The target was the DUF1805 domain-containing protein from Moritella.

Target sequence: MKAKMIRYELEKPLLIIKEKQGMLACAYINVETCNKTNEACAIVSGVSSYEDMMSAKIIAVSNKALNLGVNVGDTGMSAINRFK

Starting antibody Fv, numbered sequentially along each chain: VH: EVQLVESGGGLVQPGGSLRLSCAASGFTFSIYQMHWVRQAPGKGLEWVGLIVSLQGYIIYDPKFQDRATISADNSKNTAYLQMNSLRAEDTAVYYCARLADGAFDYWGQGTLVTVSS VL: DIQMTQSPSSLSASVGDRVTITCRASRDISDFLNWYQQKPGKAPKVLIYYADSLAEGVPSRFSGSGSGTDYTLTISSLQPEDFATYYCLQDKDYPYTFGQGTKVEIK

Modelled complex:
Amino acid sequence: MKAKMIRYELEKPLLIIKEKQGMLACAYINVETCNKTNEACAIVSGVSSYEDMMSAKIIAVSNKALNLGVNVGDTGMSAINRFK
Amino acid sequence: EVQLVESGGGLVQPGGSLRLSCAASGFTFSIYQMHWVRQAPGKGLEWVGLIVSLQGYIIYDPKFQDRATISADNSKNTAYLQMNSLRAEDTAVYYCARLADGAFDYWGQGTLVTVSS
Amino acid sequence: DIQMTQSPSSLSASVGDRVTITCRASRDISDFLNWYQQKPGKAPKVLIYYADSLAEGVPSRFSGSGSGTDYTLTISSLQPEDFATYYCLQDKDYPYTFGQGTKVEIK
């Protein structure tokens, strides 16, 4: 399954890269909500393109993302690999 | 400079208990997965379990789960491994390691546990 | 549990030799495979993660390859400091499991 990439223009772009098992998302997405829905989420901030997201440092992870081996401090690319 | 220092190893009798410590510095301890890995003398590496203390997230290898407890104290930047009902086959060097970006990028020097009567 | 079978268990080689070490997983691990180097009395050191990504500070003579269940560590030209024991690790599923190790000795 190919990643679904979402961009919606707000004051800062809403950015999500959705893979089979989870998503890398900008800071508009709340990890607490991801935990309630049992979603694997890794959050990055200060990003304005998909390229930015891949190189950015993860600032928050949901519990399901932790179970897939994703940490705070990892690169977005590392999380994407785990979510494939 | 990231540092991990294990302590608390030593000689114990079979059936005894021991608590190992992994003191961390140079990084934000509470957000990283901290893992325990052991190595019996002359043998290979064996994964024991992990903790992410901020989220209270803990996973064990099932073969240790009934007699091992992994915990942490964020105020001391320290992870702990408590082992109970020790046997001779638990004799090993016990390492802690930090998982980052898909790898154990920093390891402590290890602490030796010897289980012998 | 995913079993990791490493081969050979030991080998003898000379400085300058090309060395290959293989690791086979009991089921697909989707490139979630690390390689570690360990010298006597020292903690392991990561060389390769995600099958083929070189860890920071690791010499380019080390490379990883493979996919699915079969993975290889290659040292293109063995150096004196490369005599050590090498371990693969699968980090796809808990519990994480290591191969039994490959000791690389001086010939």
């Amino acid at each position: 399954m190919k990643a679904k990439m979402i961009r919606y223009e707000l004051e800062k772009p809403l950015l999500i890269i959705k893979e089979k098992q989870g998503m890398l998302a900008c800071a508009y997405i709340n990890v607490e909500t991801c935990n309630k829905t049992n979603e694997a989420c890794a959050i990055v901030s200060g990003v304005s393109s998909y390229e930015d997201m891949m190189s950015a440092k993860i600032i928050a992870v949901s519990n399901k993302a932790l179970n897939l081996g994703v940490n705070v401090g990892d690169t977005g690319m590392s999380a994407i690999n785990r979510f494939k | 400079e990231v540092q991990l220092v294990e302590s608390g190893g030593g000689l114990v009798q079979p059936g005894g208990s021991l608590r190992l410590s992994c003191a961390a510095s140079g990084f934000t301890f509470s957000i990283y997965q901290m893992h325990w890995v052991r190595q019996a003398p002359g043998k290979g590496l064996e994964w024991v379990g992990l903790i992410v203390s901020l989220q209270g997230y803990i996973i064990y290898d099932p073969k240790f789960q009934d007699r091992a407890t992994i915990s942490a104290d964020n105020s001391k930047n320290t992870a702990y491994l408590q082992m109970n009902s020790l046997r001779a086959e638990d004799t090993a060097v016990y390492y802690c390691a930090r998982l980052a970006d898909g790898a154990f990028d920093y390891w402590g020097q290890g602490t030796l546990v010897t289980v012998s009567s | 549990d995913i079993q990791m079978t490493q081969s050979p268990s030991s080998l003898s080689a000379s400085v300058g030799d090309r060395v290959t070490i293989t690791c086979r997983a009991s089921r697909d691990i989707s490139d979630f495979l690390n390689w570690y180097q360990q010298k006597p009395g020292k903690a392991p050191k990561v060389l390769i993660y995600y099958a083929d990504s070189l860890a920071e500070g690791v010499p380019s003579r080390f490379s990883g390859s493979g996919s699915g269940t079969d993975y290889t560590l290659t040292i293109s030209s063995l150096q004196p400091e490369d005599f050590a024991t090498y371990y693969c690790l699968q980090d796809k599923d808990y519990p994480y499991t290591f191969g039994q190790g490959t000791k690389v000795e001086i010939k």

All structures and changes in binding described here came from computation, not from experiment.

## Variant 1: VL 32 and 96

VL F32→L/Y96→N scored far below the starting design, which was kept. VL F32, in CDR-L1, had packed against target N81 and R82, while VL Y96, in CDR-L3, had only brushed target G69 and R82. With both rings gone, the antibody could not be placed reliably on the target. Either edit, or both, could have been responsible.

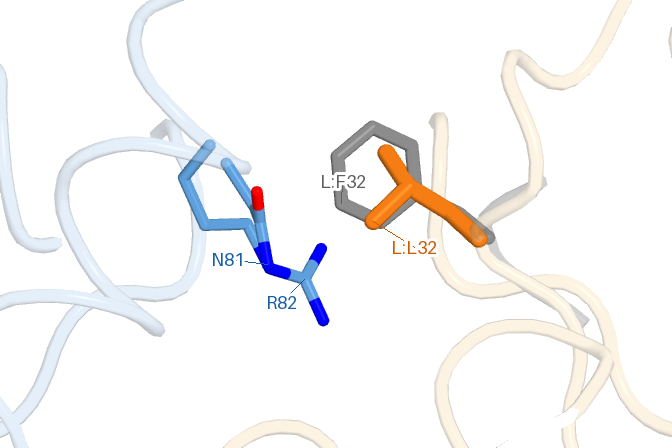
VL F32→L is laid onto the earlier pose, with the old side chain gray, the new one orange and target N81 and R82 blue. Dashes in these pictures mark polar contacts in a single prediction; the description keeps to bonds found in a majority of the models.

## Variant 2: VH 100

VH A100→V was predicted to bind more tightly and became the best design so far. The alanine, in CDR-H3, had grazed target D74, and valine lightly touched target G73 too. A backbone hydrogen bond to target N71 moved from VH L99 to VH I31, and VH V52 stopped packing on target L66. The branched side chain may have settled the loops differently, but these contacts did not clearly explain the gain.

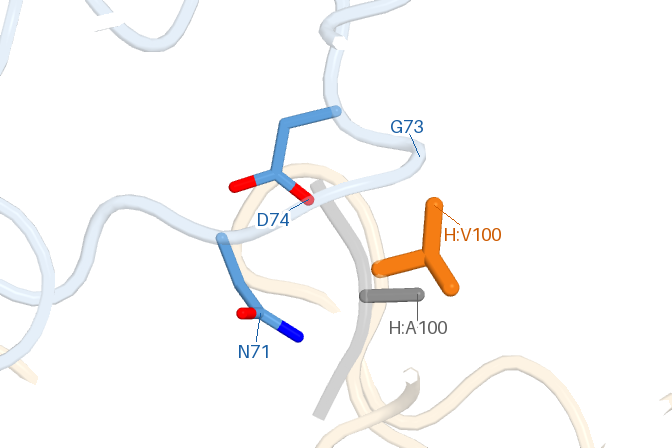
VH A100→V is shown with target N71, G73 and D74.

## Variant 3: VH 57

With VH Y57→N, computed binding went down sharply, and the edit was dropped. This CDR-H2 tyrosine had lain against L66 and N67 on a target helix and hydrogen-bonded to N67. The asparagine variant had no dependable pose. Asparagine can form hydrogen bonds but is much smaller, so the broad face of the ring was probably what it failed to replace.

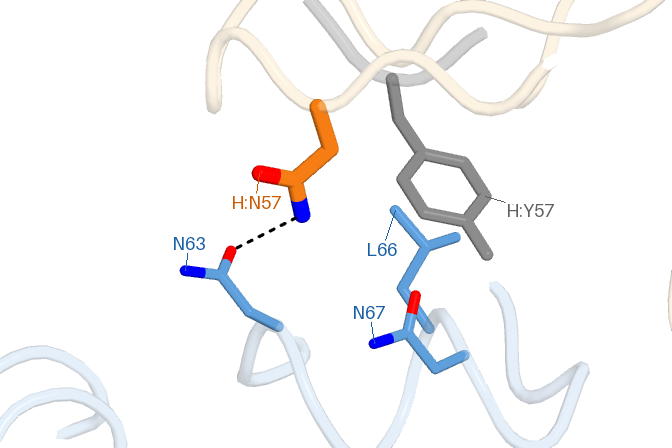
VH Y57→N is shown with target N63, L66 and N67.

## Variant 4: VH 101 and VL 32, 91 and 96

VH D101→N with VL F32→M/D91→I/Y96→G was computed to be highly unfavorable. VH D101, in CDR-H3, had packed against and hydrogen-bonded to target D74, T75 and S78, and VL D91 had formed a salt bridge with target R82. The edits removed both charges, along with the VL rings near target R82. No convincing complex emerged, and no single edit could be blamed.

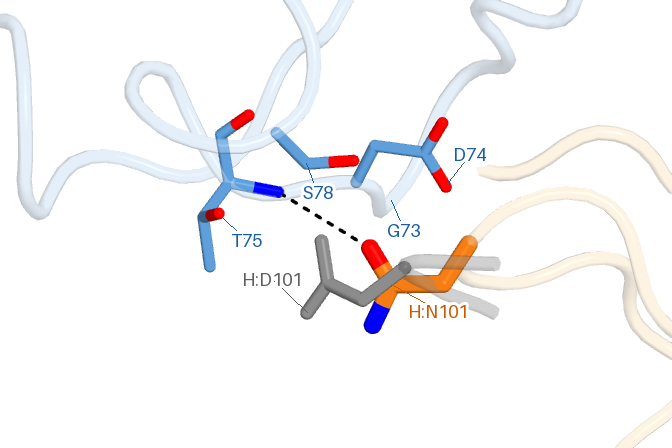
VH D101→N is shown with target G73, D74, T75 and S78.

## Variant 5: VH 57 and 101

VH Y57→A/D101→K underperformed the best design so far by a wide margin in silico, and its pose was unresolved. Alanine stripped away the ring that had covered target L66 and N67. Lysine might have seemed a good partner for target D74, but it cannot accept hydrogen bonds from target T75 and S78 as aspartate can. Since an edit at VH 57 alone had already cost the pose, this said little about the lysine.

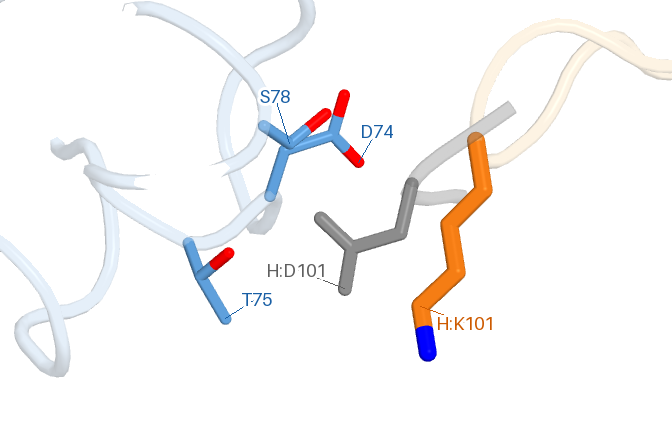
VH D101→K is shown with target D74, T75 and S78.

## Variant 6: VH 57

VH Y57→F left predicted binding essentially unchanged and was not adopted. Phenylalanine kept the packing on target L66 and N67 but lost the hydrogen bond to N67, while nearby VH Q55 picked one up with target N63. Set beside the asparagine result, this suggested that the ring mattered and its hydroxyl was dispensable.

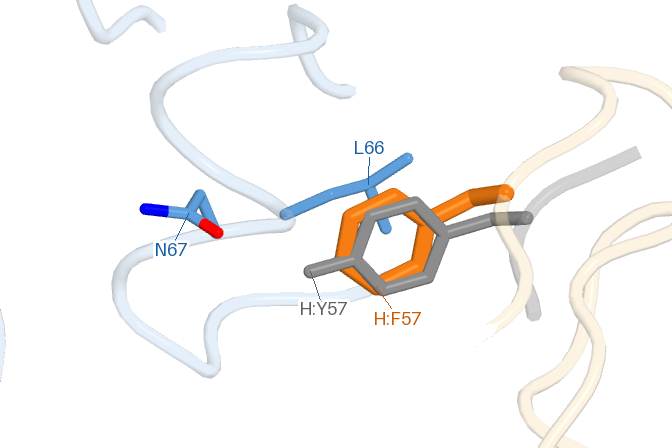
VH Y57→F is shown with target L66 and N67.

## Variant 7: VL 50

The single edit VL Y50→L scored below the best design so far. The tyrosine, in CDR-L2, had packed on target N81, which leucine hardly reached. A flat ring can lie along an asparagine's amide, and the shorter, branched leucine presumably offered a poorer surface. The tyrosine stayed.

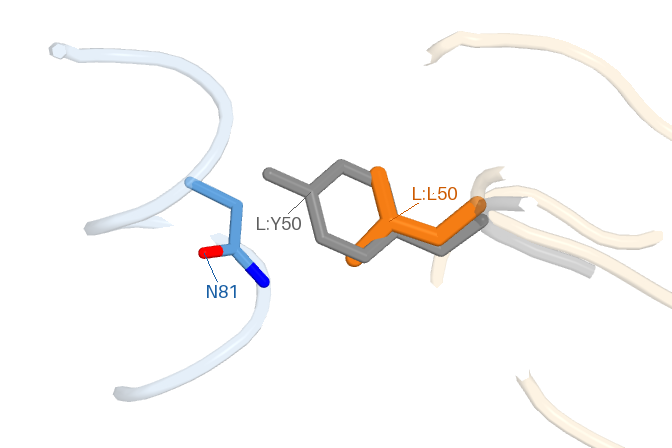
VL Y50→L is shown with target N81.

## Variant 8: VH 57 and 100 and VL 32 and 92

Computed binding fell steeply with VH Y57→R/V100→L and VL F32→Y/K92→R, and no trustworthy pose remained. VH V100 and VL K92 had touched the target only lightly, whereas VL F32 and VH Y57 had packed against it. Three of the edits were conservative, so replacing the ring over target L66 and N67 with a flexible, charged arginine was the likeliest cause, though it was not tested alone.

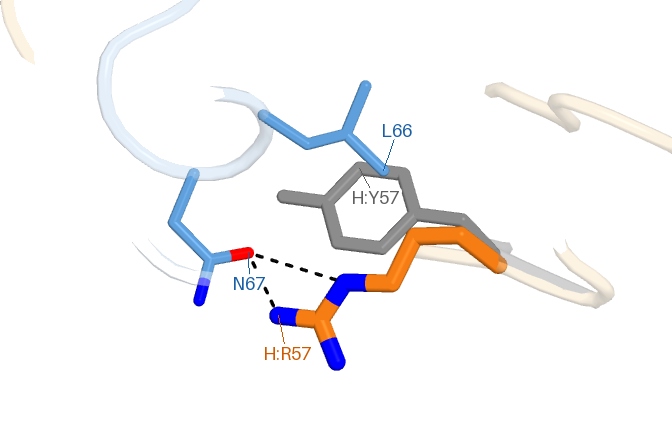
VH Y57→R is shown with target L66 and N67.

## Variant 9: VL 32, 91, 94 and 96

VL F32→S/D91→N/Y94→L/Y96→W scored about level with the best design so far and was set aside. VL S32 gave up the packing on target N81 and R82. VL N91 traded the salt bridge to target R82 for a hydrogen bond and kept the backbone bond. VL L94 and W96 packed on target N67 and G69, respectively, where the tyrosines had made little contact.

VH Q33 also gained hydrogen bonds to target L66, V70 and N71, while VH D101 loosened its hold on target T75. Gains and losses may have cancelled. In this setting, neither the VL 32 ring nor the salt bridge was essential.

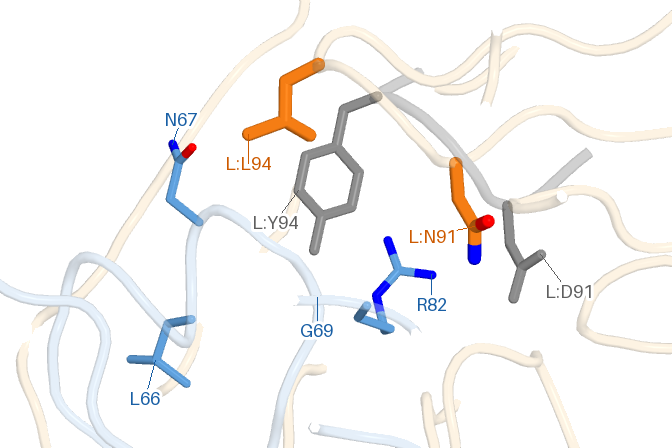
VL D91→N/Y94→L is shown with target L66, N67, G69 and R82.

## Variant 10: VH 55 and VL 91

VH Q55→R with VL D91→G was predicted to bind much more tightly and took over as the best design so far. In CDR-H2, the glutamine had only packed on target L66. Arginine kept that packing and hydrogen-bonded to target N63 and the backbone of target V61, as suits a long side chain tipped with donors.

VL G91 lost the salt bridge to target R82 but kept the backbone hydrogen bond, which needs no side chain. The new arginine contacts were a plausible source of the gain, although the two edits were not separated.

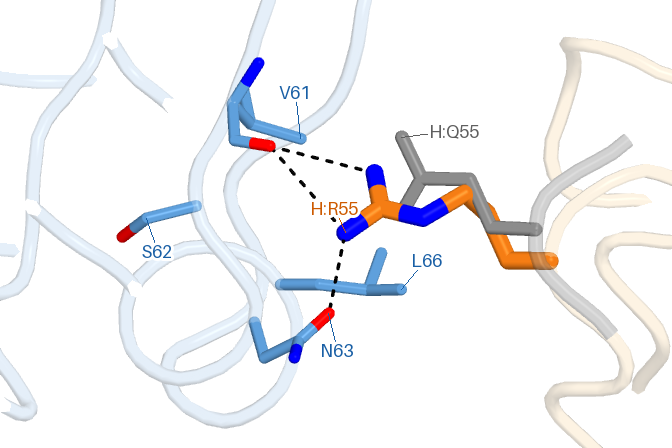
VH Q55→R is shown with target V61, S62, N63 and L66.

## Variant 11: VH 33 and 100

In silico, VH Q33→L/V100→Q badly underperformed the best design so far. In CDR-H1, VH L33 packed on target N71 as the glutamine had, and VH Q100 added a hydrogen bond to the backbone of target G73. The contacts therefore did not account for the drop. Leucine may have suited its polar surroundings poorly, or glutamine may have fitted CDR-H3 less well than valine.

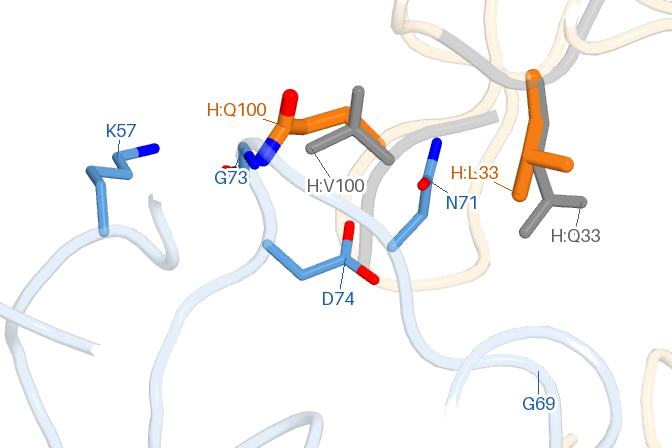
VH Q33→L/V100→Q is shown with target K57, G69, N71, G73 and D74.

## Variant 12: VL 32

VL F32→Q was computed to be unfavorable. Phenylalanine had spanned target N81 and R82, whereas glutamine packed only on R82. This isolated edit suggested that covering both residues was worthwhile, even though serine had been tolerated here alongside a remodelled CDR-L3. The phenylalanine was retained.

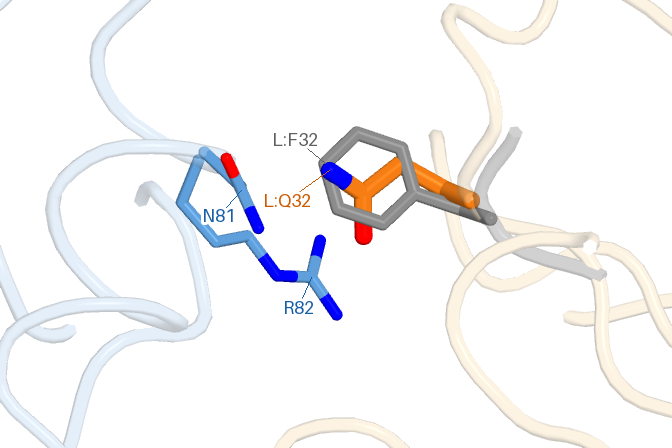
VL F32→Q is shown with target N81 and R82.

## Variant 13: VH 55

Predicted binding was far weaker after VH R55→I. Isoleucine still packed on target L66, but its side chain could not hydrogen-bond to target N63 or the backbone of V61. VH I31 also lost its backbone bond to target N71 while gaining packing on V72. Hydrophobic contact alone appeared insufficient at VH 55, which supported a real contribution from arginine's polar tip.

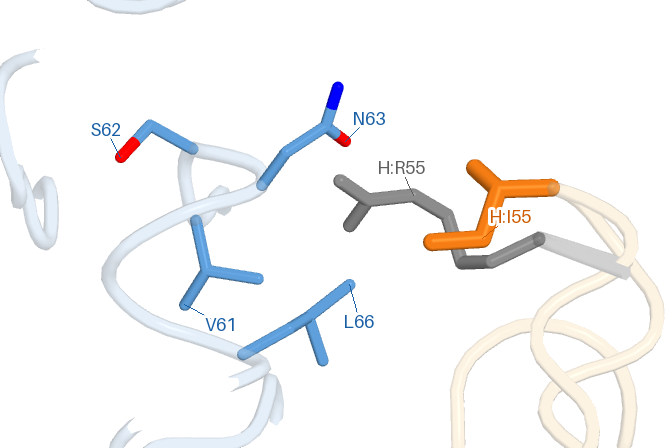
VH R55→I is shown with target V61, S62, N63 and L66.

## Variant 14: VH 55 and 100 and VL 32 and 96

With VH R55→N/V100→L and VL F32→T/Y96→F, computed binding went down. The pose shifted, and the shorter VH N55 hydrogen-bonded to target N67 in place of arginine's contacts with V61, N63 and L66. VH L100 packed on target G73, but VL T32 and F96 made no lasting contact.

VH Y32 took over packing on target N71 from VH Q33, which bonded to the backbone of target L66 and N67. VH Y57 slipped off target L66, and VH I31 lost its bond to N71. The new contacts apparently did not repay the losses.

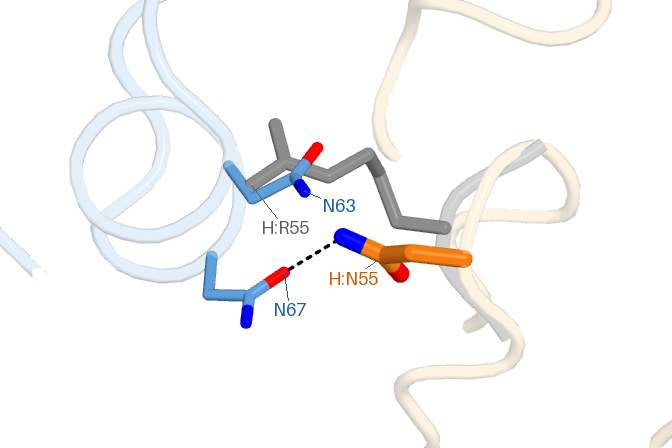
VH R55→N is shown with target N63 and N67, with the old binder laid onto the new pose.

## Variant 15: VH 57 and 101 and VL 91 and 96

VH Y57→S/D101→R with VL G91→Q/Y96→D scored far below the best design so far, and its position on the target was uncertain. The edits removed the ring over target L66 and N67, reversed the charge beside target T75 and S78, and altered both CDR-L3 positions near target R82. The result matched earlier losses of the ring at VH 57 or VL 96, without singling out a cause.

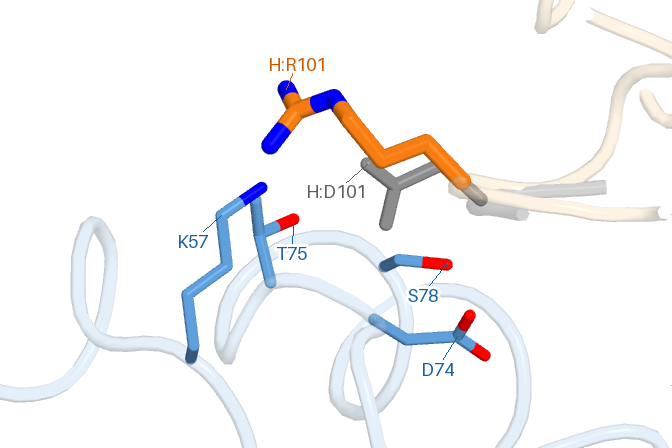
VH D101→R is laid onto the earlier pose, with target K57, D74, T75 and S78.

## Variant 16: VH 32, 57 and 103 and VL 30

VH Y32→S/Y57→F/A103→Y with VL S30→K outperformed the best design so far in silico, and all four edits were carried forward. VH F57 kept the packing on target L66 and N67 without the hydrogen bond, an exchange that had been neutral on its own earlier. VH S32 grazed only target N71, where tyrosine had also brushed V72 and G73. Positions VH 103 and VL 30 had no persistent target contact before or after. Direct contacts left the gain unexplained, and an effect on loop shape was only a possibility.

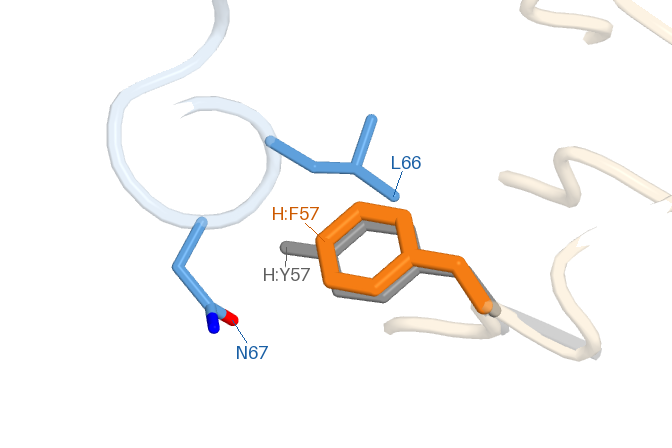
VH Y57→F is shown with target L66 and N67.

## Variant 17: VH 101

VH D101→S was predicted to bind more weakly and was not kept. Serine preserved the backbone hydrogen bond to target D74 and the bond to the backbone of T75. It lost the packing on target D74, T75 and S78 and the bonds to the T75 and S78 side chains. Aspartate's fit among these hydroxyl groups seemed to outweigh any repulsion from target D74.

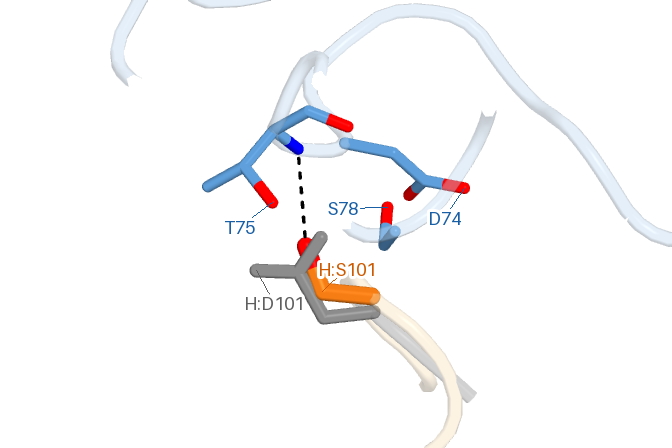
VH D101→S is shown with target D74, T75 and S78.

## What the predictions favor

The best design overall was variant 16, which carried VH Y32→S/Q55→R/Y57→F/A100→V/A103→Y and VL S30→K/D91→G. It had a confidently modelled interface and was predicted to bind far more tightly than the starting design.

Final sequence: VH: EVQLVESGGGLVQPGGSLRLSCAASGFTFSISQMHWVRQAPGKGLEWVGLIVSLRGFIIYDPKFQDRATISADNSKNTAYLQMNSLRAEDTAVYYCARLVDGYFDYWGQGTLVTVSS VL: DIQMTQSPSSLSASVGDRVTITCRASRDIKDFLNWYQQKPGKAPKVLIYYADSLAEGVPSRFSGSGSGTDYTLTISSLQPEDFATYYCLQGKDYPYTFGQGTKVEIK

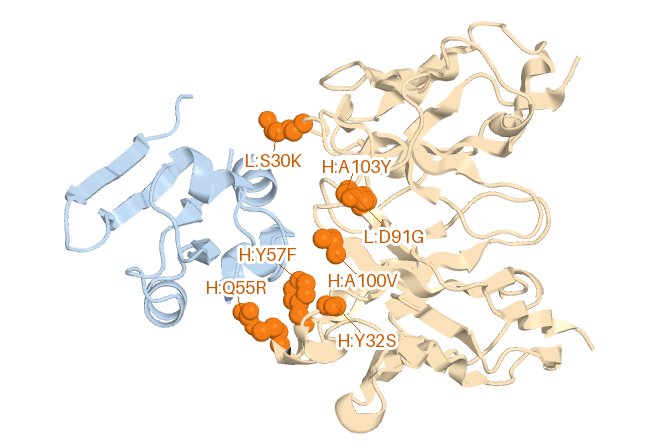
The whole final complex is shown with the target pale blue, the binder pale orange and the side chains that differ from the start as orange spheres.

Around target V61, N63, L66 and N67, the predictions favored a long hydrogen-bond donor, arginine, at VH 55 and an aromatic ring at VH 57, either tyrosine or phenylalanine. Target N71 was held by the backbone of VH I31 and by packing from VH Q33. Beside it, valine was preferred to alanine at VH 100, and aspartate at VH 101 engaged target D74, T75 and S78.

At target N81 and R82, the predictions favored rings at VL 32 and VL 50, with VL Y50 also hydrogen-bonding to N81 in the final model. VL 91 bonded to target R82 through its backbone, so glycine sufficed and a salt bridge was not required.

The clearest things to avoid were a nonaromatic residue at VH 57, a purely hydrophobic one at VH 55, and trimming VH D101 or swapping its charge merely because target D74 lay close by. Only the serine edit was tested alone there, so the warning about charge was less certain. Removing the ring at VL 96 was also suspect, since every variant that did so lost its pose, though always in company with other edits.